Minibinder variants against a Dependentiae peptidase

The target is peptidase S1 and S6 chymotrypsin/Hap from unclassified Candidatus Dependentiae, possibly one domain of it.

Target sequence: MNRLEEKRHLMTTTLTTPYIYYNKAKGLNPEAEKQLQEANDFFEQQNIVATTESYKKALAAAPESPELLSNVGAILAAQGAVQEGVAFLKKATEIDPRSAGAFYNLGTLFLAHGIRDQAKEYLEKARDIDPQGAPILNNLGITYLHHSSFEKAIECFTKATEIAPQFDYPLHNLGTVSYDREQLDQAMHYFHQSLELNENNFATLNDLGCALYLEDKVDEALVFLKKALVANNNYRLPYHNIGYIAFKNNLL

Starting minibinder, 66 residues: MSRLERVREQARRRAAQLDIDEDELQSFIFLAEAEVNEDFDDPDDTPEERAEIRRLVRAGARALAR

Modelled complex:
Amino acid sequence: MNRLEEKRHLMTTTLTTPYIYYNKAKGLNPEAEKQLQEANDFFEQQNIVATTESYKKALAAAPESPELLSNVGAILAAQGAVQEGVAFLKKATEIDPRSAGAFYNLGTLFLAHGIRDQAKEYLEKARDIDPQGAPILNNLGITYLHHSSFEKAIECFTKATEIAPQFDYPLHNLGTVSYDREQLDQAMHYFHQSLELNENNFATLNDLGCALYLEDKVDEALVFLKKALVANNNYRLPYHNIGYIAFKNNLL
Amino acid sequence: MSRLERVREQARRRAAQLDIDEDELQSFIFLAEAEVNEDFDDPDDTPEERAEIRRLVRAGARALAR
């Protein structure tokens, strides 16, 4: 089985930047401002139920705030209320068609659900509004990679690394572009650079393991795939990849 | 040695080497074989072995989907 065929059976992934939540909204009345502050405090405590309730209370006090509509839409979508989240996010963009964050949240939502053409369109709009947003460029680059627009993907990820040099995600994603193009030496270079910034990133450990395997470095590959499992015991891609490697290298 | 027994032994050795769960690895080895081979059924498997192998493939697929 050649390198291209084996690559089809190994699983890698890109690193998507999460939703953006507004910490301030201009012109809020005092009740809405109080509830927004409480929501932000609960969000920092990882209390998602209280966060959602406080954002909803803030929105009830200021129902046309595009920032609050975006926050509520994003958190509802993250909780699985996708149709409701889309409705709030779309309303945010209708009220403020210059909200890079609201378009980013829509694009990120559609990217998470595999609606790739619309994800690209929304993220392109967000980039046009805020061309220096590293999270926007990271997720837009992923949409270009999904469309096999490698040059555009590389441009987005490279700019994101220049804007945010401590942000490991675009380095990892440059690795996945290189991996998809079968430039395995370059892929491993980018994966290593990403791991220098975040040594426990289980997706990057997994993807480096896949690249090492395709370079016939089987024992090294298995070491990194094991490291990915240690970094996140609930992350199952490394088991799939180890299973494939074991199947192919069991030799009787 | 049957296919089920060979894969079980392979999973035991590799899981010990990597310090990972043997039963999960066995499931993922069979899942990988099923993904590679369109004609996955082996005439040398007994009906009981074939049923167990298919159970392992489904377990691996369910684990991956989470």
């Amino acid at each position: 089985m050649n390198r291209l065929e084996e690559k089809r059976h190994l699983m890698t992934t890109t690193l998507t930047t999460p939703y953006i939540y507004y910490n301030k909204a201009k012109g809020l009345n005092p009740e809405a401002e109080k509830q927004l502050q409480e929501a932000n405090d609960f969000f920092e405590q990882q209390n998602i139920v209280a966060t959602t309730e406080s954002y909803k209370k803030a929105l009830a006090a200021a129902p046309e705030s595009p920032e609050l509509l975006s926050n509520v839409g994003a958190i509802l979508a993250a909780q699985g209320a996708v149709q409701e989240g889309v409705a709030f996010l779309k309303k945010a963009t209708e009220i403020d068609p210059r909200s890079a964050g609201a378009f980013y949240n829509l694009g990120t939502l559609f990217l998470a659900h595999g609606i790739r053409d619309q994800a690209k369109e929304y993220l392109e709009k967000a980039r046009d509004i805020d061309p220096q947003g590293a999270p926007i460029l990271n997720n837009l680059g992923i949409t270009y990679l999904h469309h096999s627009s490698f040059e555009k993907a590389i441009e987005c990820f490279t700019k994101a690394t220049e804007i945010a040099p401590q942000f490991d995600y675009p380095l990892h994603n440059l690795g996945t572009v290189s991996y998809d193009r079968e430039q395995l030496d370059q892929a491993m270079h980018y994966f290593h650079q990403s791991l220098e910034l975040n040594e426990n990133n289980f997706a990057t450990l997994n993807d480096l393991g896949c690249a090492l395997y395709l370079e016939d470095k089987v024992d090294e590959a298995l070491v990194f795939l094991k490291k990915a499992l240690v970094a996140n015991n609930n992350y199952r891609l490394p088991y799939h990849n180890i299973g494939y490697i074991a199947f192919k290298n069991n030799l009787l | 040695m049957s296919r089920l027994e060979r894969v079980r032994e392979q999973a035991r050795r590799r899981a010990a080497q990597l310090d990972i769960d043997e039963d999960e690895l066995q499931s993922f080895i069979f899942l990988a074989e099923a993904e590679v081979n369109e004609d996955f059924d082996d005439p040398d498997d007994t009906p009981e072995e074939r049923a167990e192998i298919r159970r392992l493939v489904r377990a691996g697929a369910r684990a991956l989907a989470r």

All structures and binding outcomes here are computed predictions, not measurements.

Assuming the binder acquires glutamate 24 to aspartate and isoleucine 29 to tyrosine, the complex is predicted to be far less stable, with no reliable pose. In the starting binder's second helix, Glu24 forms a salt bridge with target Arg236, and Ile29 lies against target Gly243, Ala246 and Phe247. Aspartate may fall short of the arginine, or tyrosine may crowd the target helix. The starting sequence remains the working design.

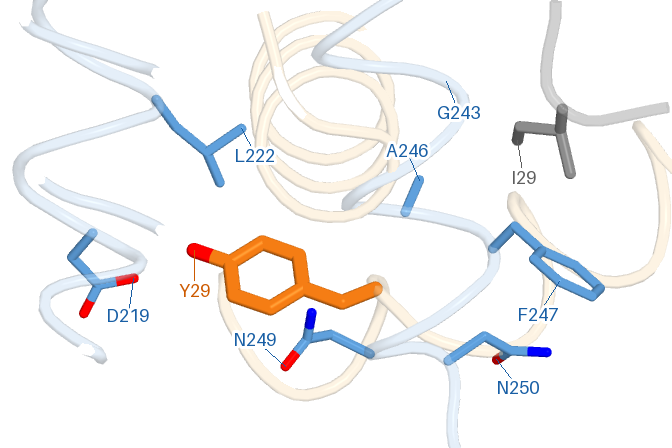
Isoleucine 29 to tyrosine on the earlier pose, with the old side chain gray, the new one orange, and target residues including Gly243, Ala246 and Phe247 blue. These views use one predicted model apiece and draw its polar contacts as dashes; the text goes by what most predictions agree on, which may be fewer bonds.

Changing leucine 25 to isoleucine and glutamate 33 to lysine in the second helix strongly disfavors predicted binding. Binder Leu25 rests on target Ile242 and binder Glu33 on target Phe247, but the variant cannot be placed with confidence. Branching near the backbone at 25 or charge reversal at 33 could be responsible.

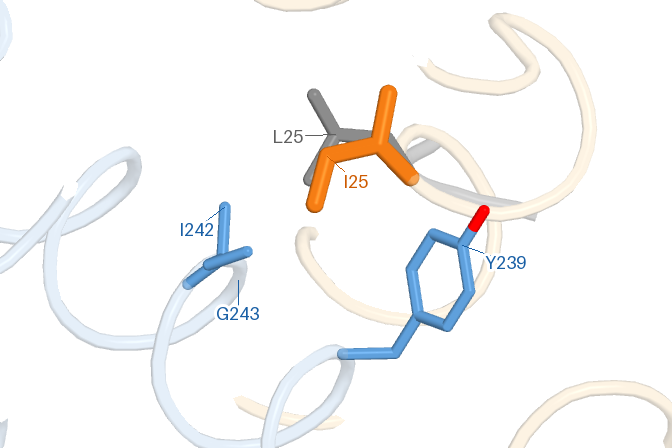
Leucine 25 to isoleucine beside target Tyr239, Ile242 and Gly243.

The variant with glutamate 33 to isoleucine and leucine 64 to valine is set against the working design, and its computed binding is far inferior, with no dependable pose. From the binder's third helix, Leu64 reaches target Met11, Arg236, Leu237 and His240. Valine may be too short for that cluster, though the substitution at 33 could also contribute.

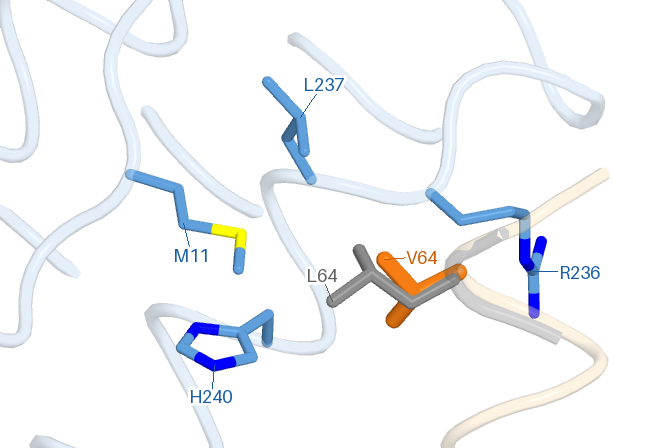
Leucine 64 to valine among target Met11, Arg236, Leu237 and His240.

With phenylalanine 28 to aspartate and alanine 32 to leucine, predicted recognition of the target is far poorer and the pose is unresolved. Binder Phe28 covers target Tyr239 and His240, while Ala32, one turn along, meets target Tyr244. Aspartate probably buries a charge, and leucine may overfill a space suited to a methyl group.

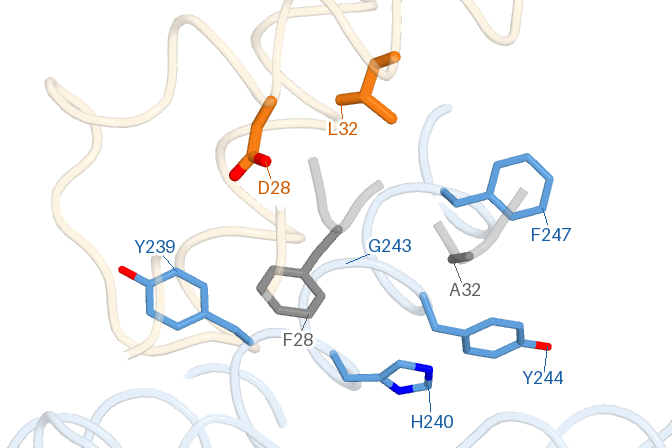
Phenylalanine 28 to aspartate and alanine 32 to leucine on the earlier pose, with target Tyr239, His240 and Tyr244.

Predicted outcome of glutamine 10 to leucine and glutamate 33 to tryptophan: a more stable complex. In the binder's first helix, Leu10 gives up glutamine's hydrogen bond to the backbone of target Ala246, keeps the packing against Ala246 and Asn250, and adds Leu251. Binder Trp33 retains target Phe247 and also reaches Leu251, while binder Arg14 gains a hydrogen bond to target Asn250. Better coverage of this nonpolar patch plausibly explains the gain, though neither substitution is tested alone. Both enter the working design.

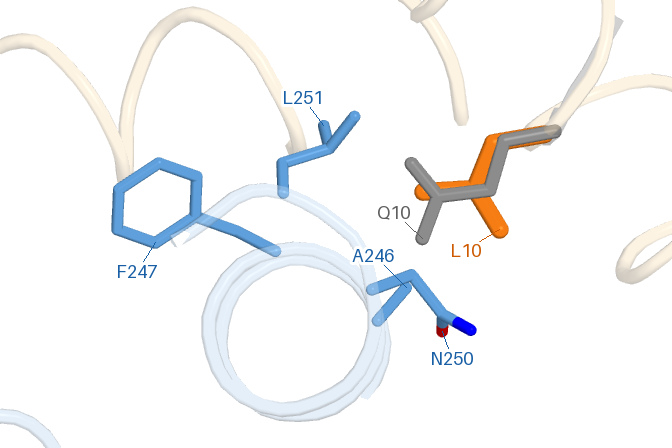
Glutamine 10 to leucine beside target Ala246, Phe247, Asn250 and Leu251.

If the binder takes on tryptophan 33 to lysine and glutamate 35 to tyrosine, the complex is expected to be much less stable. No trustworthy pose emerges. Lysine removes the ring that covers target Phe247 and Leu251, and tyrosine may not reproduce the hydrogen bond from binder Glu35 to target His240. Neither is kept.

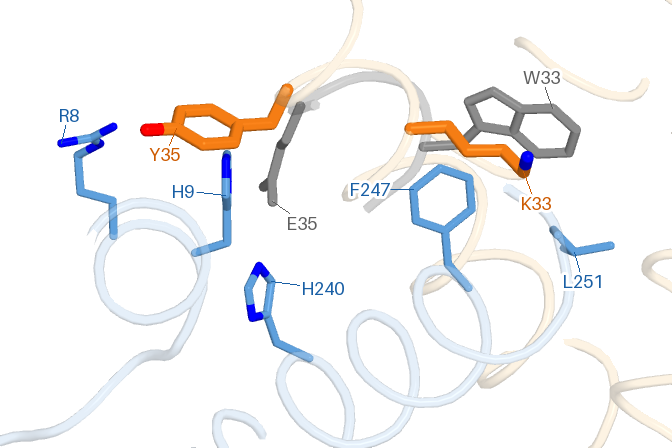
Tryptophan 33 to lysine and glutamate 35 to tyrosine on the earlier pose, with target His240, Phe247 and Leu251.

Introducing isoleucine 29 to arginine and leucine 64 to tyrosine heavily disfavors modelled binding, leaving the placement uncertain. Binder Ile29 fits against the small target residues Gly243 and Ala246, and binder Leu64 into the cluster around target Leu237. Either site may lack room for a larger, more polar side chain.

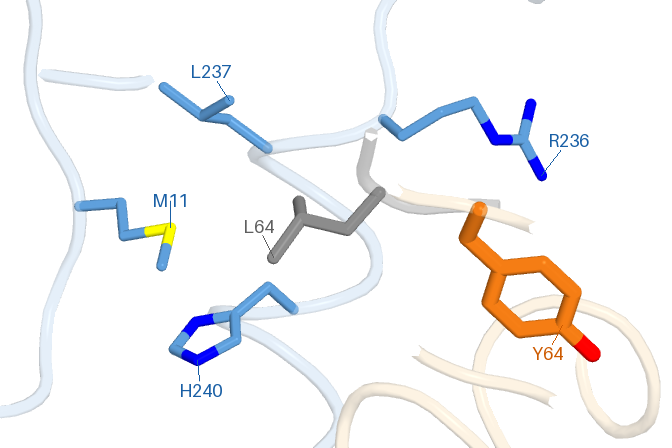
Leucine 64 to tyrosine on the earlier pose, with target Met11, Arg236, Leu237 and His240.

Set against the working design, the variant with glutamate 24 to arginine and leucine 25 to glutamate shows far inferior predicted binding and no settled pose. The first substitution turns the salt bridge with target Arg236 into likely repulsion. The second puts a charge where leucine meets target Ile242, which is probably costly too.

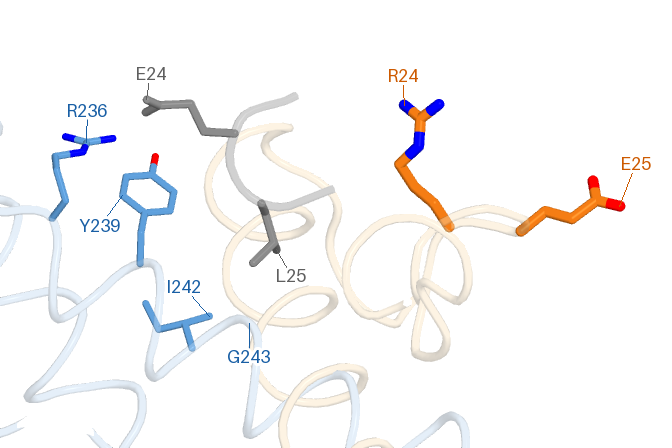
Glutamate 24 to arginine and leucine 25 to glutamate on the earlier pose, with target Arg236, Tyr239 and Ile242.

In the variant with arginine 14 to tyrosine and asparagine 37 to glutamate, predicted recognition improves over the working design. On the binder's first helix, Tyr14 preserves arginine's contact with target Leu222 and hydrogen bond to Asn250, and adds packing against Ala246. In a binder loop, Asn37 has no lasting contact, and its replacement only grazes target Phe247. The contacts suggest a benefit from a ring that both packs and hydrogen bonds, but the two effects are not separated. Both substitutions are carried forward.

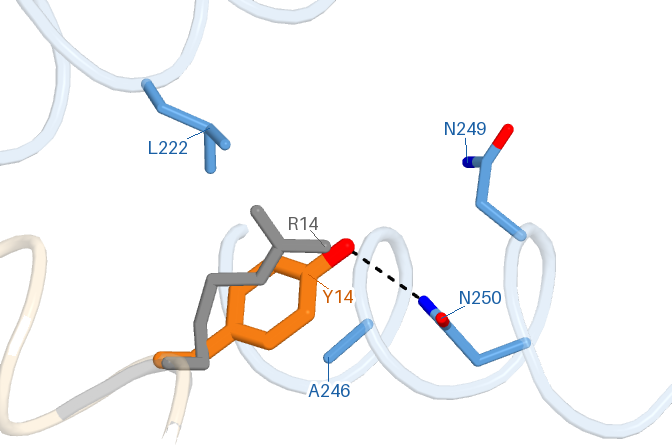
Arginine 14 to tyrosine beside target Leu222, Ala246, Asn249 and Asn250.

Computed outcome of arginine 6 to leucine and glutamate 37 to lysine: a greatly destabilized complex without a reliable pose. Binder Arg6, in the first helix, only brushes target Leu251, and binder Glu37 is similarly peripheral. These faint contacts do not explain the loss, and the pair is dropped.

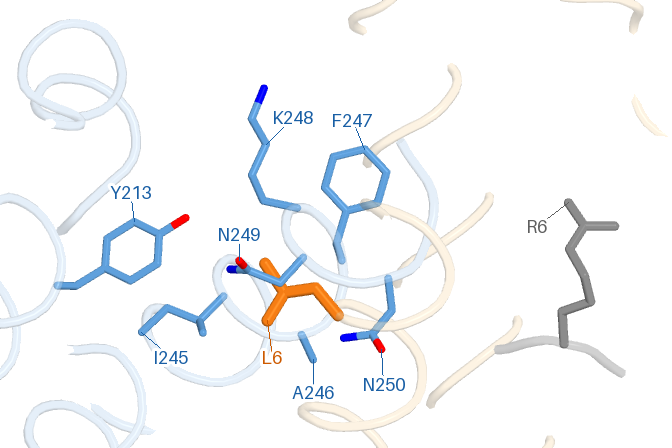
Arginine 6 to leucine on the earlier pose, with target Phe247, Lys248, Asn249 and Asn250.

Assuming the binder acquires aspartate 21 to phenylalanine and phenylalanine 28 to glutamate, the modelled complex is far less stable. Binder loop residue 21 keeps its backbone hydrogen bond to target Tyr239 and now packs against it too. Binder Glu28 still meets target Tyr239 and His240 but loses the packing against Arg236, which binder Glu24 picks up. It also hydrogen bonds to His240, while binder Glu35 ceases to. The new contacts apparently cannot make up for the missing ring at 28.

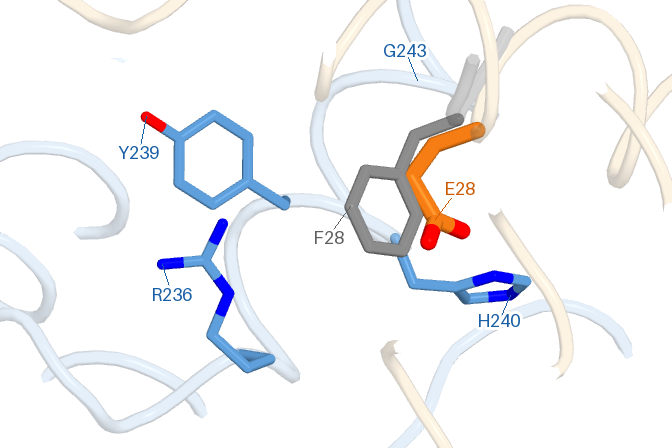
Phenylalanine 28 to glutamate beside target Arg236, Tyr239 and His240.

Changing tyrosine 14 to threonine and phenylalanine 28 to tryptophan strongly disfavors predicted binding. Binder Thr14 merely skims target Ile242 and Ala246, losing Leu222 and Asn250. Binder Trp28 keeps target Tyr239 and His240 but not Arg236, and binder Leu64 loses target Arg236 and Leu237. Threonine seems too short, and the larger ring may displace its neighbors.

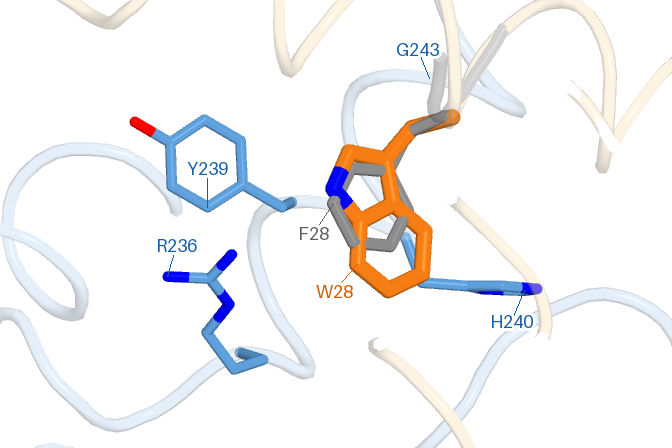
Phenylalanine 28 to tryptophan beside target Arg236, Tyr239 and His240.

The variant with isoleucine 29 to aspartate and glutamate 35 to asparagine is compared with the working design, and its computed binding is far inferior, with no credible placement. Aspartate would press a charge against target Gly243 and Ala246, where isoleucine packs, and the shorter asparagine may miss target His240.

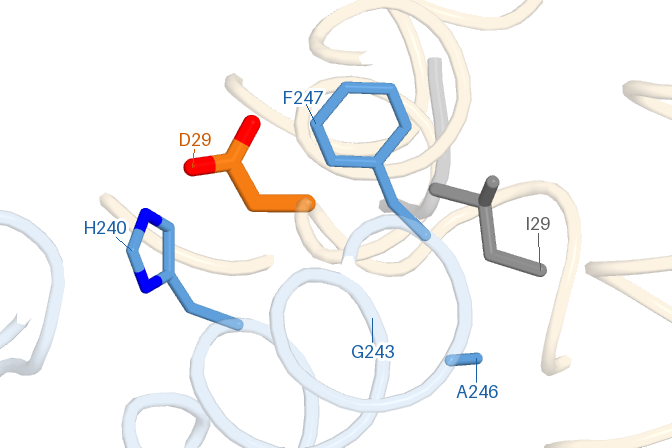
Isoleucine 29 to aspartate on the earlier pose, with target His240, Gly243, Ala246 and Phe247.

With isoleucine 20 to phenylalanine and tryptophan 33 to phenylalanine, predicted recognition is much poorer and the pose is uncertain. Ile20, in a binder loop, sits against target Tyr239 and Ile242, where a ring may not fit. The smaller ring at 33 may fail to span target Phe247 and Leu251.

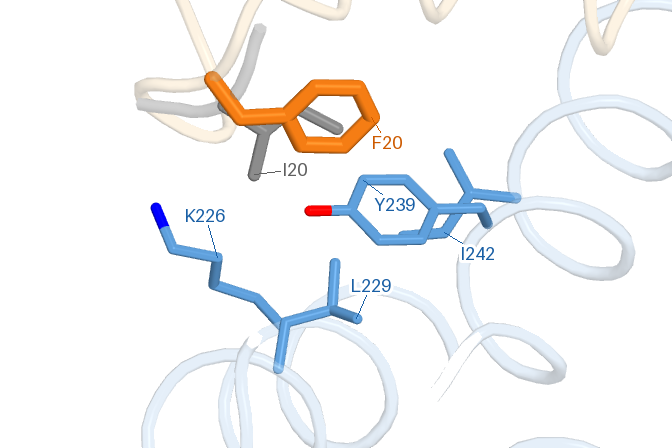
Isoleucine 20 to phenylalanine among target Lys226, Leu229, Tyr239 and Ile242.

Predicted outcome of leucine 25 to proline and glutamate 37 to lysine: severe destabilization, with no dependable pose. Proline lacks a backbone amide hydrogen and probably distorts the second helix where leucine meets target Ile242. Binder Lys37, at the edge near target Phe247, again accompanies a large loss, so it may contribute.

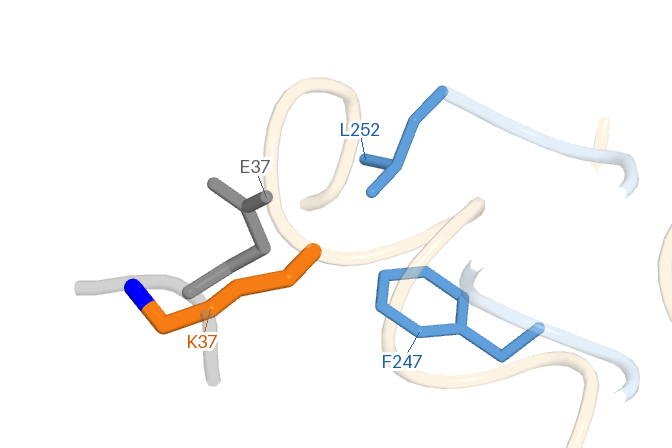
Glutamate 37 to lysine on the earlier pose, with target Phe247 and Leu252.

If the first helix acquires valine 7 to methionine and tyrosine 14 to lysine, the complex is expected to be far less stable. Binder position 7 goes from grazing target Leu251 to lying against Phe247, and binder Ile20 gains target Leu229. However, binder Lys14 retains only a faint touch on target Ala246, binder Leu10 loses that residue, and binder Leu64 loses target Arg236 and Leu237. Unlike arginine and tyrosine, lysine does not link target Leu222 and Asn250, which may account for the decline.

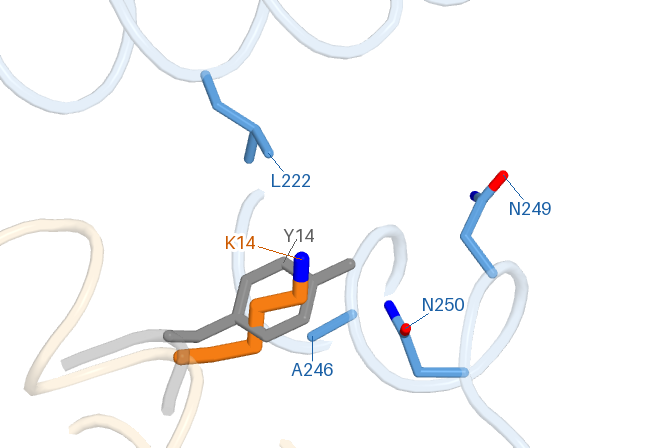
Tyrosine 14 to lysine beside target Leu222, Ala246 and Asn250.

Introducing leucine 18 to threonine and tryptophan 33 to tyrosine greatly disfavors modelled binding. At the end of the binder's first helix, Thr18 keeps target Ile242 but loses Leu222 and the backbone hydrogen bond to Lys226. Binder Asp19 and Asp21 lose their backbone bonds to target Lys226 and Tyr239, suggesting a shifted loop. Binder Tyr33 holds target Phe247 without Leu251, and binder Leu64 loses target Leu237. New packing of binder Ile20 and Glu37 against target Leu229 and Phe247, respectively, does not appear to compensate.

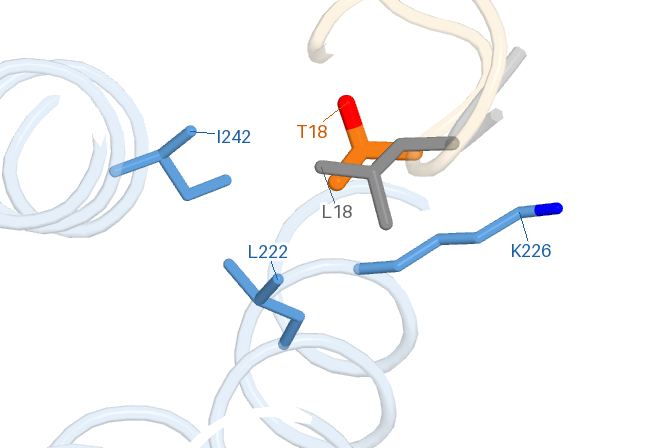
Leucine 18 to threonine beside target Leu222, Lys226 and Ile242.

The best design carries glutamine 10 to leucine, arginine 14 to tyrosine, glutamate 33 to tryptophan and asparagine 37 to glutamate. It is predicted to bind far better than the start, with a confidently modelled interface.

Final sequence: MSRLERVRELARRYAAQLDIDEDELQSFIFLAWAEVEEDFDDPDDTPEERAEIRRLVRAGARALAR

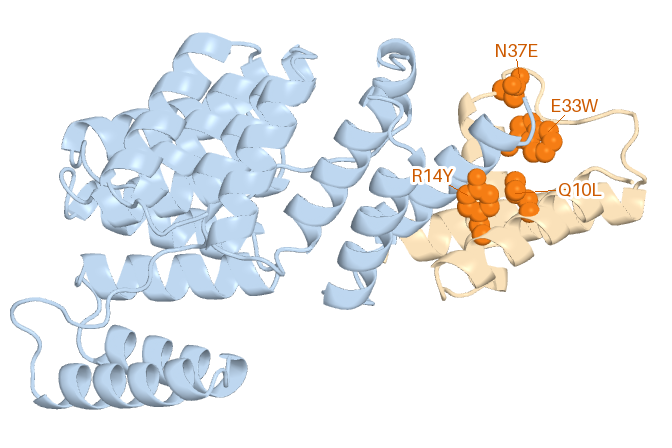
The whole final complex, with the target pale blue, the binder pale orange and side chains that differ from the start as orange spheres.

The predictions favor a largely nonpolar, closely fitted binder face, although the paired substitutions make each position's preference an inference. Binder Leu10 and Trp33 cover the target patch from Ala246 to Leu251. Position 14 does best with a side chain that both packs against target Leu222 and hydrogen bonds to Asn250, as tyrosine does. Aliphatic binder residues at 18, 20 and 25 surround target Ile242, while binder Phe28 and Leu64 share the region around target Arg236 and His240. Isoleucine at 29 and a small residue at 32 suit the close approach to target Gly243 and Tyr244. Polar support comes from binder glutamates at 24 and 35, facing target Arg236 and His240, and from backbone hydrogen bonds at binder positions 18, 19 and 21.

The predictions argue against charges at binder positions 25, 28 and 29, lysine at 14, 33 or 37, proline in the second helix, and smaller side chains at 14, 18 or 33. Even conservative changes of size or branching at 20, 25, 28 and 64 accompany large predicted losses, so shape appears to matter alongside hydrophobicity.